# Designing a nanobody against a carboxymuconolactone decarboxylase family protein

The binder covers a mostly helical surface on a carboxymuconolactone decarboxylase family protein from Alcaligenaceae. A helix near the target's N terminus offers alanines, an asparagine and two histidines, with charged side chains nearby.

Target sequence: MSTLNESEQKKIEALEANYHHVLGFVPDRIHSRITLGVQTAPEMTEGVEKLRAQLLEPAALDLKTSQLMAFGMLLMNLSQAAENHAVAALRAGASVEELQAVAGIAFVFRGIPAINLSGDAIAGALKKIG

Starting nanobody: EVQLVESGGGLVQTGGSLRLSCTASGSITIFKLLGWYRQVPGTQYELVAGITDRGYTNYEDSVKGRFTISRDNAKNTLYLQMNSLKPEDTGMYYCAGYRLRDLSRSWGQGTQVTVSS

Predicted structure:
Amino acid sequence: MSTLNESEQKKIEALEANYHHVLGFVPDRIHSRITLGVQTAPEMTEGVEKLRAQLLEPAALDLKTSQLMAFGMLLMNLSQAAENHAVAALRAGASVEELQAVAGIAFVFRGIPAINLSGDAIAGALKKIG
Amino acid sequence: EVQLVESGGGLVQTGGSLRLSCTASGSITIFKLLGWYRQVPGTQYELVAGITDRGYTNYEDSVKGRFTISRDNAKNTLYLQMNSLKPEDTGMYYCAGYRLRDLSRSWGQGTQVTVSS
């Protein structure tokens, strides 16, 4: 990777702002992808981040609802990203009770592995929120 | 087009305090995230502190417990209270706002903070 110039640094910060808004931090894998993308595939990277931000906060659903849905979908995939979206849901005003309800829905369709993951994800999210 | 103007920087001794202000030309409630960024000469920009439209705050680890971000929607002003300042806090501080549909951000001219040993 080339050394980042000032224009590239500002672009990275602009693209990462949504993660600061939604999560309160930028996950390491996201920072790596955006940094690589700004230098190697800038149009694709900007397009992905713009579309992602719009789809996760659409006019028809408030941020709390979309992040609770994202949390549930990531539990269905048994994804470690579920923790990040529990953080996002809490920051958007969701309660732990609402997160538990979503985990229950995921359990109905994915079984015990999803609800086990939810325990780790919610506990980790509460530590990050502080 | 909301313009942001920083003020309040200056020279301060280690252990001292400064309060930065960022005044907007219009309503700051349009921003999903308002933040203070700093650039130490020869280094990258970093988000020092941010505050969301719902009031949630984020801080870089090195400033937690020392810096406090706040906003006054009635005055269209963002603040950064900087306590227990250290020489490594020296840098140019920028105010920036994020809107959902804007992939670029406007940065003010910045305000210099210099912490002497």
């Amino acid at each position: 990777m080339s050394t980042l110039n000032e224009s590239e640094q500002k672009k990275i910060e602009a693209l990462e702002a949504n993660y600061h808004h939604v999560l309160g931090f930028v996950p390491d894998r996201i920072h790596s992808r955006i940094t690589l993308g700004v230098q190697t595939a800038p149009e694709m990277t900007e397009g992905v981040e713009k579309l992602r931000a719009q789809l996760l906060e659409p006019a028809a659903l408030d941020l709390k609802t979309s992040q609770l849905m994202a949390f549930g979908m990531l539990l269905m995939n048994l994804s470690q990203a579920a923790e990040n979206h529990a953080v996002a849901a809490l920051r958007a005003g969701a309660s732990v009770e609402e997160l538990q309800a979503v985990a229950g829905i995921a359990f109905v369709f994915r079984g015990i592995p999803a609800i086990n993951l939810s325990g780790d994800a919610i506990a980790g999210a509460l530590k990050k929120i502080g | 087009e909301v313009q942001l103007v920083e003020s309040g920087g200056g020279l301060v001794q280690t252990g001292g305090s400064l309060r930065l202000s960022c005044t907007a030309s219009g309503s700051i409630t349009i921003f999903k995230l308002l933040g203070w960024y700093r650039q130490v000469p020869g280094t990258q920009y970093e988000l020092v502190a941010g505050i969301t439209d719902r009031g949630y705050t984020n801080y870089e680890d090195s400033v937690k417990g020392r810096f406090t971000i706040s906003r006054d929607n009635a005055k269209n002003t963002l603040y950064l209270q900087m306590n227990s300042l250290k020489p490594e806090d020296t840098g140019m501080y920028y105010c920036a706002g994020y809107r959902l549909r804007d992939l670029s951000r406007s940065w003010g001219q910045g305000t210099q903070v210099t912490v002497s040993s």

All structures and binding effects here come from a predictive model, not from laboratory measurement. Numbering runs sequentially along each chain rather than by an antibody scheme. Each design changes the binder of the running best, initially the starting nanobody.

## CDR3, CDR2 and the histidine pair

Design 1 makes p.Arg101Gly in CDR3, where the arginine only grazes target Gln54. With this change, the binder likely ranks above the running best, and it is carried forward. Glycine lies lightly against target Lys50 and Gln54. Elsewhere, binder Tyr56 gains a hydrogen bond to the backbone of target Arg91, while packing on target Gln9 and Ala92 is lost. A long side chain apparently adds little here, and glycine may let the loop settle more comfortably.

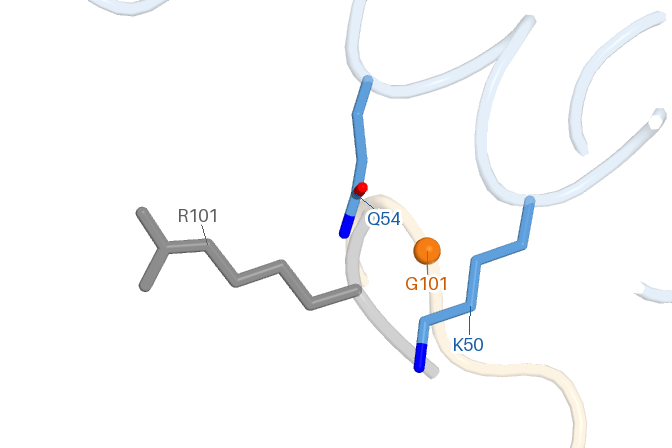
The p.Arg101Gly change, with the old side chain in gray, the new residue in orange and target Lys50 and Gln54 in blue. Each close-up shows one of several predicted models, with close polar atoms joined by dashes; the text follows the consensus of the predictions, so the two can differ.

Design 2 makes p.Asn58Trp in CDR2, where the asparagine rests on target Gly24. Per the model, binding moves sharply downward relative to the running best. No reliable placement of the binder emerges, so the new contacts are unknown. An indole ring may be too large to fit so close to the target's backbone.

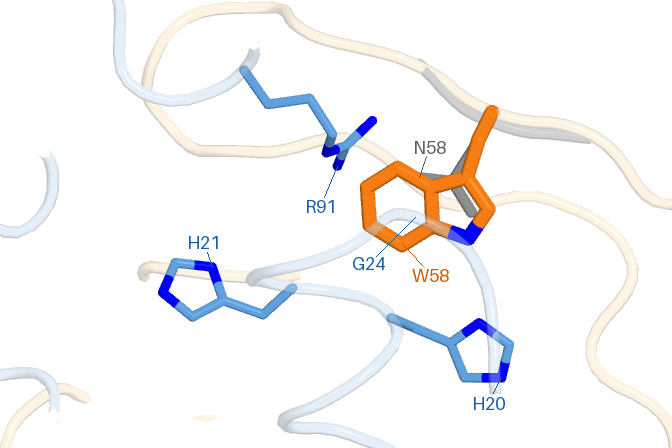
The p.Asn58Trp change laid onto the earlier pose, near target His20, His21, Gly24 and Arg91.

Design 3 combines p.Leu33Phe in CDR1 with p.Leu103Val in CDR3. The first leucine touches target His20 and His21, and the second touches target Leu15, Glu46 and Lys50. The predicted consequence is strengthened binding, and both changes are kept. The new residues retain the same partners, while packing on target Gln9 and Ala92 returns. An aromatic ring may suit the histidines, and valine may fit its site more compactly, but neither change can be credited alone.

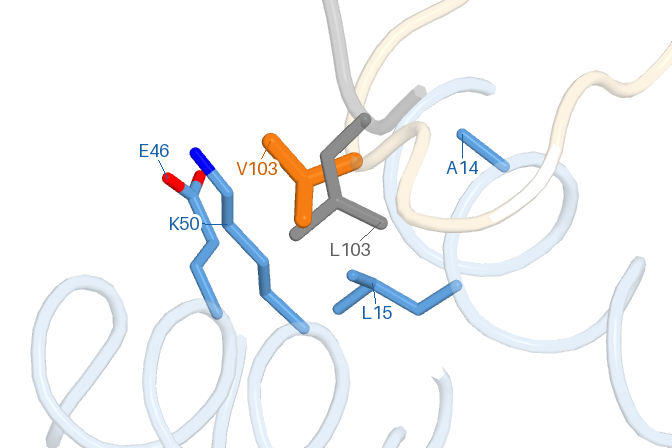
The p.Leu103Val change among target Ala14, Leu15, Glu46 and Lys50.

Design 4 makes p.Tyr56Ala in CDR2. The tyrosine lies against target Arg91 and hydrogen-bonds to the backbone of target Leu90. This variant is predicted to gain affinity and becomes the running best. Alanine hardly reaches Arg91, but the backbone of neighboring binder Thr57 now hydrogen-bonds to that arginine. Removing the ring may let the main chain approach the target, a trade that seems worth the lost contacts.

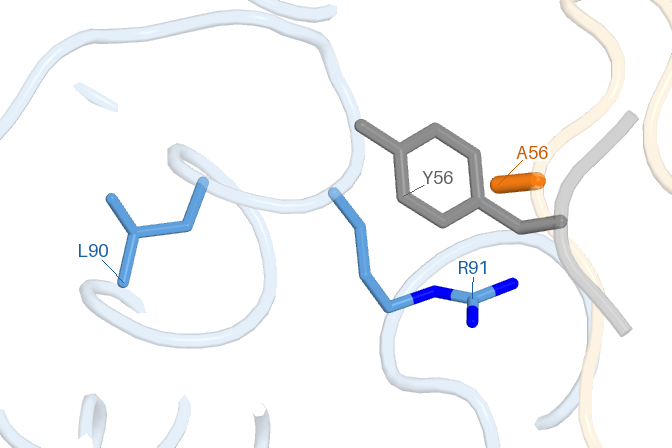
The p.Tyr56Ala change beside target Leu90 and Arg91.

## The helical face and the CDR2 rim

Design 5 makes p.Gly101Gln, where the glycine skims target Lys50, Ala53 and Gln54. With glutamine, the binder likely ranks below the running best. The new side chain settles against Lys50 and Gln54, while binder Gln44 loses touch with target Leu4. More local contact does not ensure a better design. Since glycine outperforms both arginine and glutamine, its small size or backbone freedom may matter more.

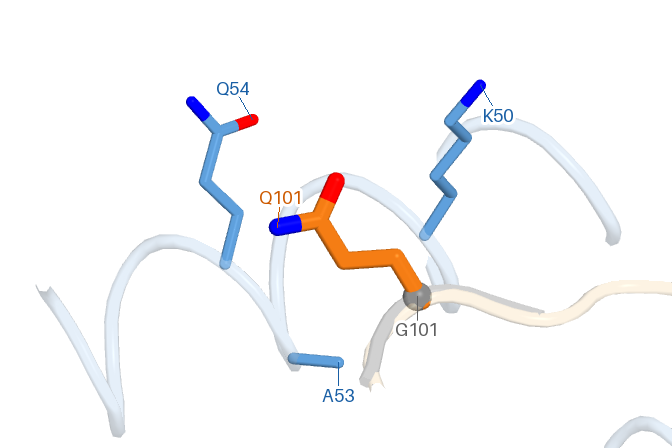
The p.Gly101Gln change near target Lys50, Ala53 and Gln54.

Design 6 makes p.Tyr98Phe in CDR3. The tyrosine sits against target Ala17, Asn18 and His21 and hydrogen-bonds to Asn18. Modelled binding moves steeply downward from the running best. Without its hydroxyl, the ring loses that bond and instead contacts target Glu13, Ala14 and Ala17. Binder Arg54 also loses its hydrogen bond to target Ala92, and binder Leu100 leaves target Glu57. The hydroxyl probably anchors the ring and helps align the wider interface.

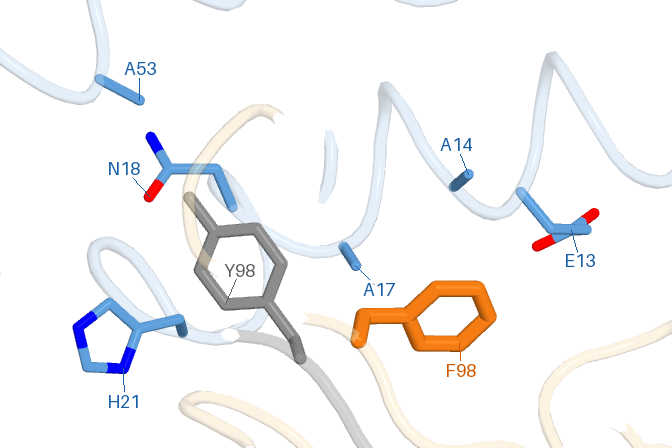
The p.Tyr98Phe change with target Glu13, Ala14, Ala17, Asn18 and His21.

Design 7 makes p.Thr57Asp in CDR2, where the threonine's backbone hydrogen-bonds to target Arg91. The expected consequence is roughly preserved binding, and the running best keeps threonine. Aspartate makes the same bond, which plausibly explains the tolerance: a main-chain contact can survive a change of side chain.

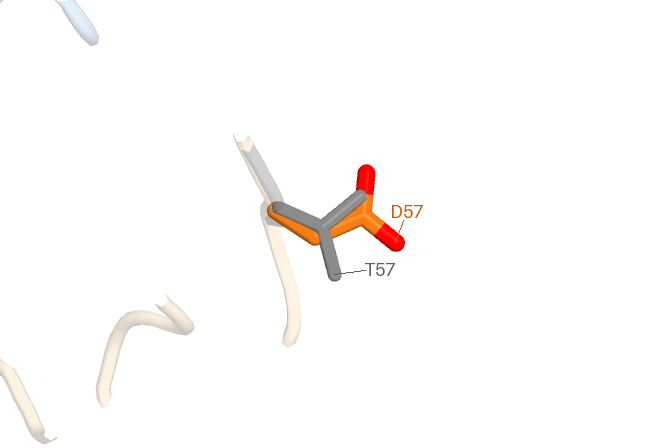
The p.Thr57Asp change, with no target residue close enough to be drawn.

Design 8 makes p.Val103Thr. The valine nestles against target Leu15, Glu46 and Lys50, and its backbone hydrogen-bonds to target Lys11. The variant keeps about the same predicted affinity and is not carried forward. Threonine retains all these contacts. It has nearly the same branched shape as valine, suggesting that shape counts for more here than a purely nonpolar surface.

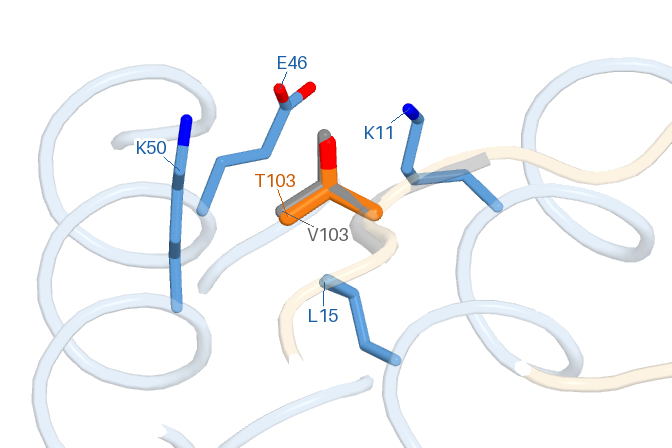
The p.Val103Thr change among target Lys11, Leu15, Glu46 and Lys50.

## The CDR1 and CDR3 patches

Design 9 pairs p.Phe33Ala with p.Gly101Arg. The phenylalanine covers target His20 and His21, while the glycine brushes target Lys50, Ala53 and Gln54. With both changes, the binder likely ranks far below the running best. The modelled complex is too uncertain to show contacts. Uncovering the histidines and restoring the less favored arginine could both contribute.

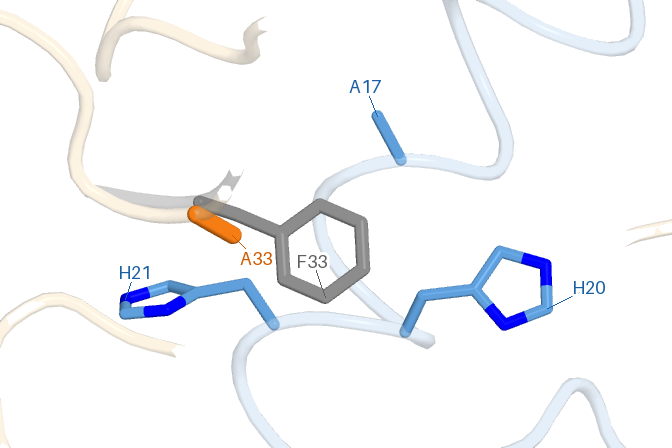
The p.Phe33Ala change near target Ala17, His20 and His21.

Design 10 pairs p.Phe33Leu, at the same target histidines, with p.Val103Met, where valine meets target Lys11, Leu15, Glu46 and Lys50. Per the model, binding falls far below that of the running best, and no dependable arrangement is found. Earlier designs dock with leucine at binder position 33, so crowding by the longer methionine is plausible, though that change is not tested alone.

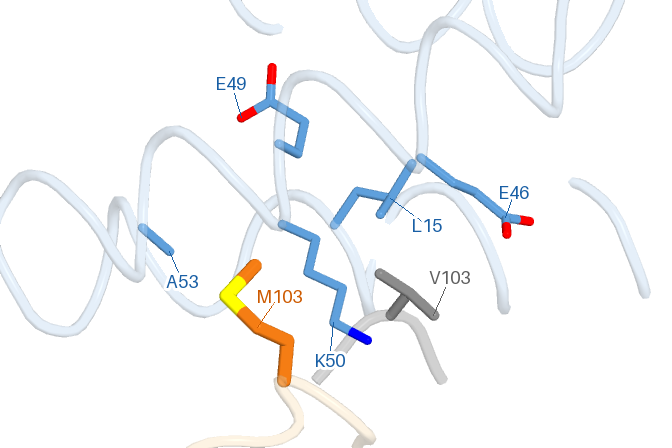
The p.Val103Met change laid onto the earlier pose, among target Leu15, Glu46, Glu49, Lys50 and Ala53.

## CDR2 and CDR3 across the site

Design 11 combines p.Arg54Trp in CDR2 with p.Tyr98Ser. The arginine touches target Ala92 and hydrogen-bonds to its backbone, while the tyrosine bonds to target Asn18 between Ala17 and His21. The computed consequence is greatly weakened binding, with no trustworthy structure for the complex. Tryptophan may be unable to replace arginine's bond, and serine is probably too short to reach Asn18, but their effects cannot be separated.

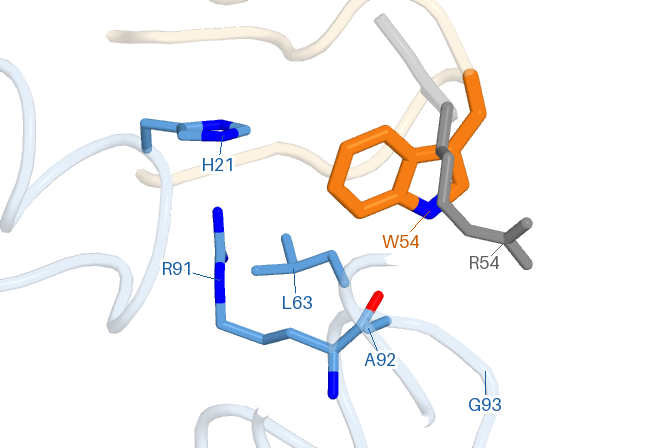
The p.Arg54Trp change laid onto the earlier pose, near target His21, Leu63, Arg91, Ala92 and Gly93.

Design 12 makes p.Leu100Ser in CDR3, where the leucine presses against target Ala53 and Glu57. This variant is predicted to lose much of its affinity, and its position on the target is unresolved. A small polar serine probably cannot cover the alanine's methyl group and the glutamate's carbon stem as leucine does.

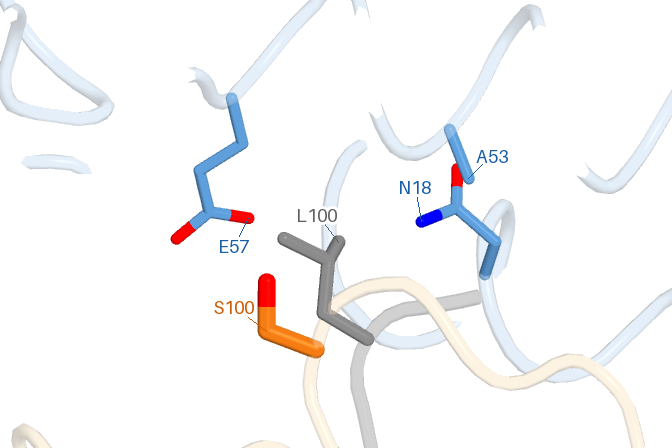
The p.Leu100Ser change laid onto the earlier pose, near target Asn18, Ala53 and Glu57.

Design 13 makes p.Tyr98Asp, replacing the ring that contacts target Ala17, Asn18 and His21. With aspartate, the binder likely ranks far below the running best, and the model cannot place it with confidence. A short, charged side chain presumably supplies neither the ring's packing nor the reach for the Asn18 hydrogen bond.

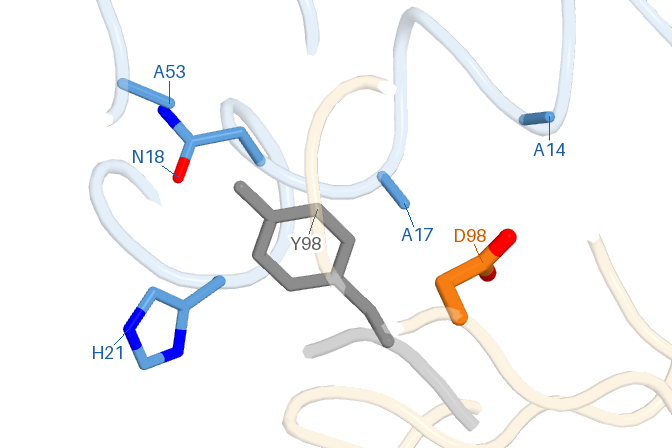
The p.Tyr98Asp change with target Ala14, Ala17, Asn18, His21 and Ala53.

Design 14 combines p.Asn58Trp with p.Gly101Lys. The asparagine now both touches target Gly24 and hydrogen-bonds to its backbone, and the glycine lies just within reach of target Lys50, Ala53 and Gln54. Modelled binding moves sharply downward from the running best, leaving no credible contacts to inspect. The tryptophan alone causes a large predicted loss in design 2, so it may suffice here, and lysine's share is unknown.

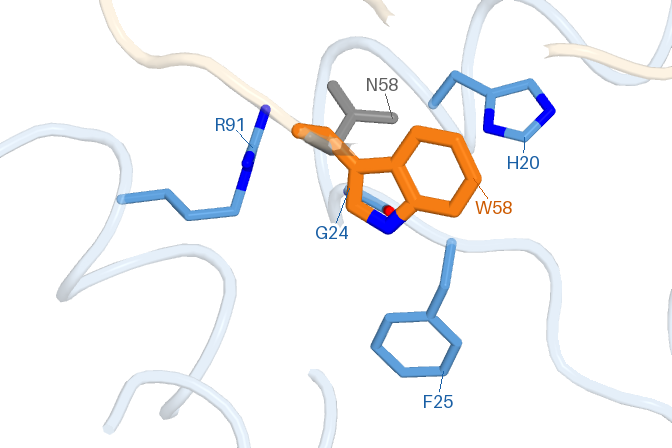
The p.Asn58Trp change laid onto the earlier pose, near target His20, Gly24, Phe25 and Arg91.

Design 15 makes p.Arg105Leu in CDR3, where the arginine lies across target Glu13 and Ala14. The predicted consequence is strengthened binding, and the change is kept. Leucine touches the same pair. Binder Asn58 gains a hydrogen bond to target His20, while binder Tyr98 loses contact with target His21 and binder Gln44 with target Leu4. The arginine shows no salt bridge to Glu13, so leucine may offer similar packing without the cost of partly burying a charge.

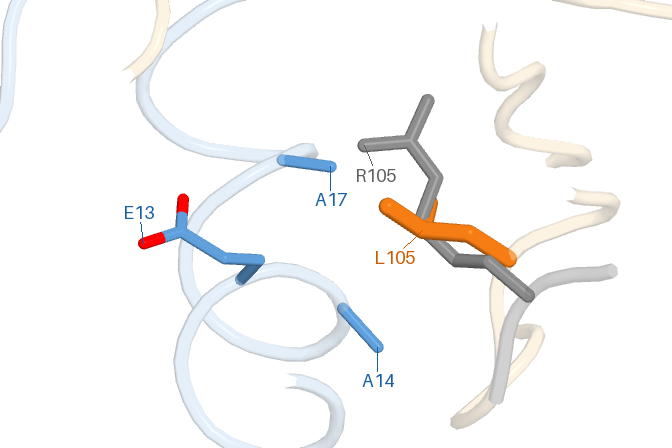
The p.Arg105Leu change beside target Glu13, Ala14 and Ala17.

## The whole interface

Design 15 is the best overall. It carries p.Leu33Phe, p.Tyr56Ala, p.Arg101Gly, p.Leu103Val and p.Arg105Leu, and is predicted to bind far better than the start, with a confidently modelled interface.

Final sequence: EVQLVESGGGLVQTGGSLRLSCTASGSITIFKFLGWYRQVPGTQYELVAGITDRGATNYEDSVKGRFTISRDNAKNTLYLQMNSLKPEDTGMYYCAGYRLGDVSLSWGQGTQVTVSS

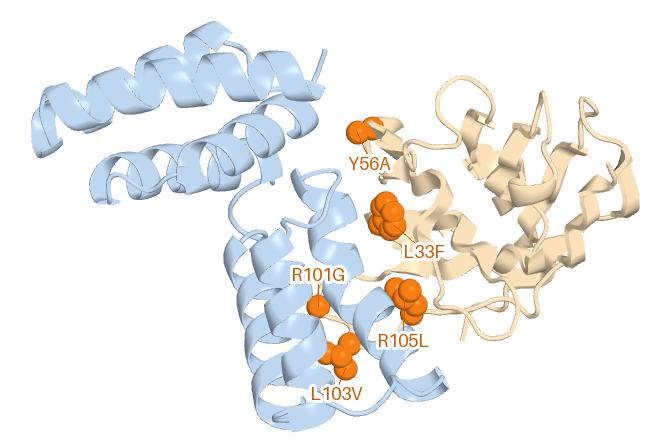
The final complex, with the target in pale blue, the binder in pale orange and side chains that differ from the start as orange spheres.

The predictions favor a binder anchored by Tyr98, whose ring lies on target Ala17 and whose hydroxyl appears to hold target Asn18, and by nonpolar Leu100 against target Ala53 and Glu57. They also favor a small polar Asn58 beside target Gly24 and leucine at binder position 105 over target Glu13 and Ala14. Binder position 103 accepts a compact branched residue, valine or threonine. Binder Phe33 on the target's histidines and Arg54 on the backbone of target Ala92 look worth keeping, though both are tested only in paired changes.

At binder positions 56 and 101, the predictions prefer alanine and glycine, respectively, to the larger residues tried, while position 57 contributes through its backbone. They argue against replacing Tyr98, even with phenylalanine, and against serine at 100, tryptophan at 58 or a long side chain at 101.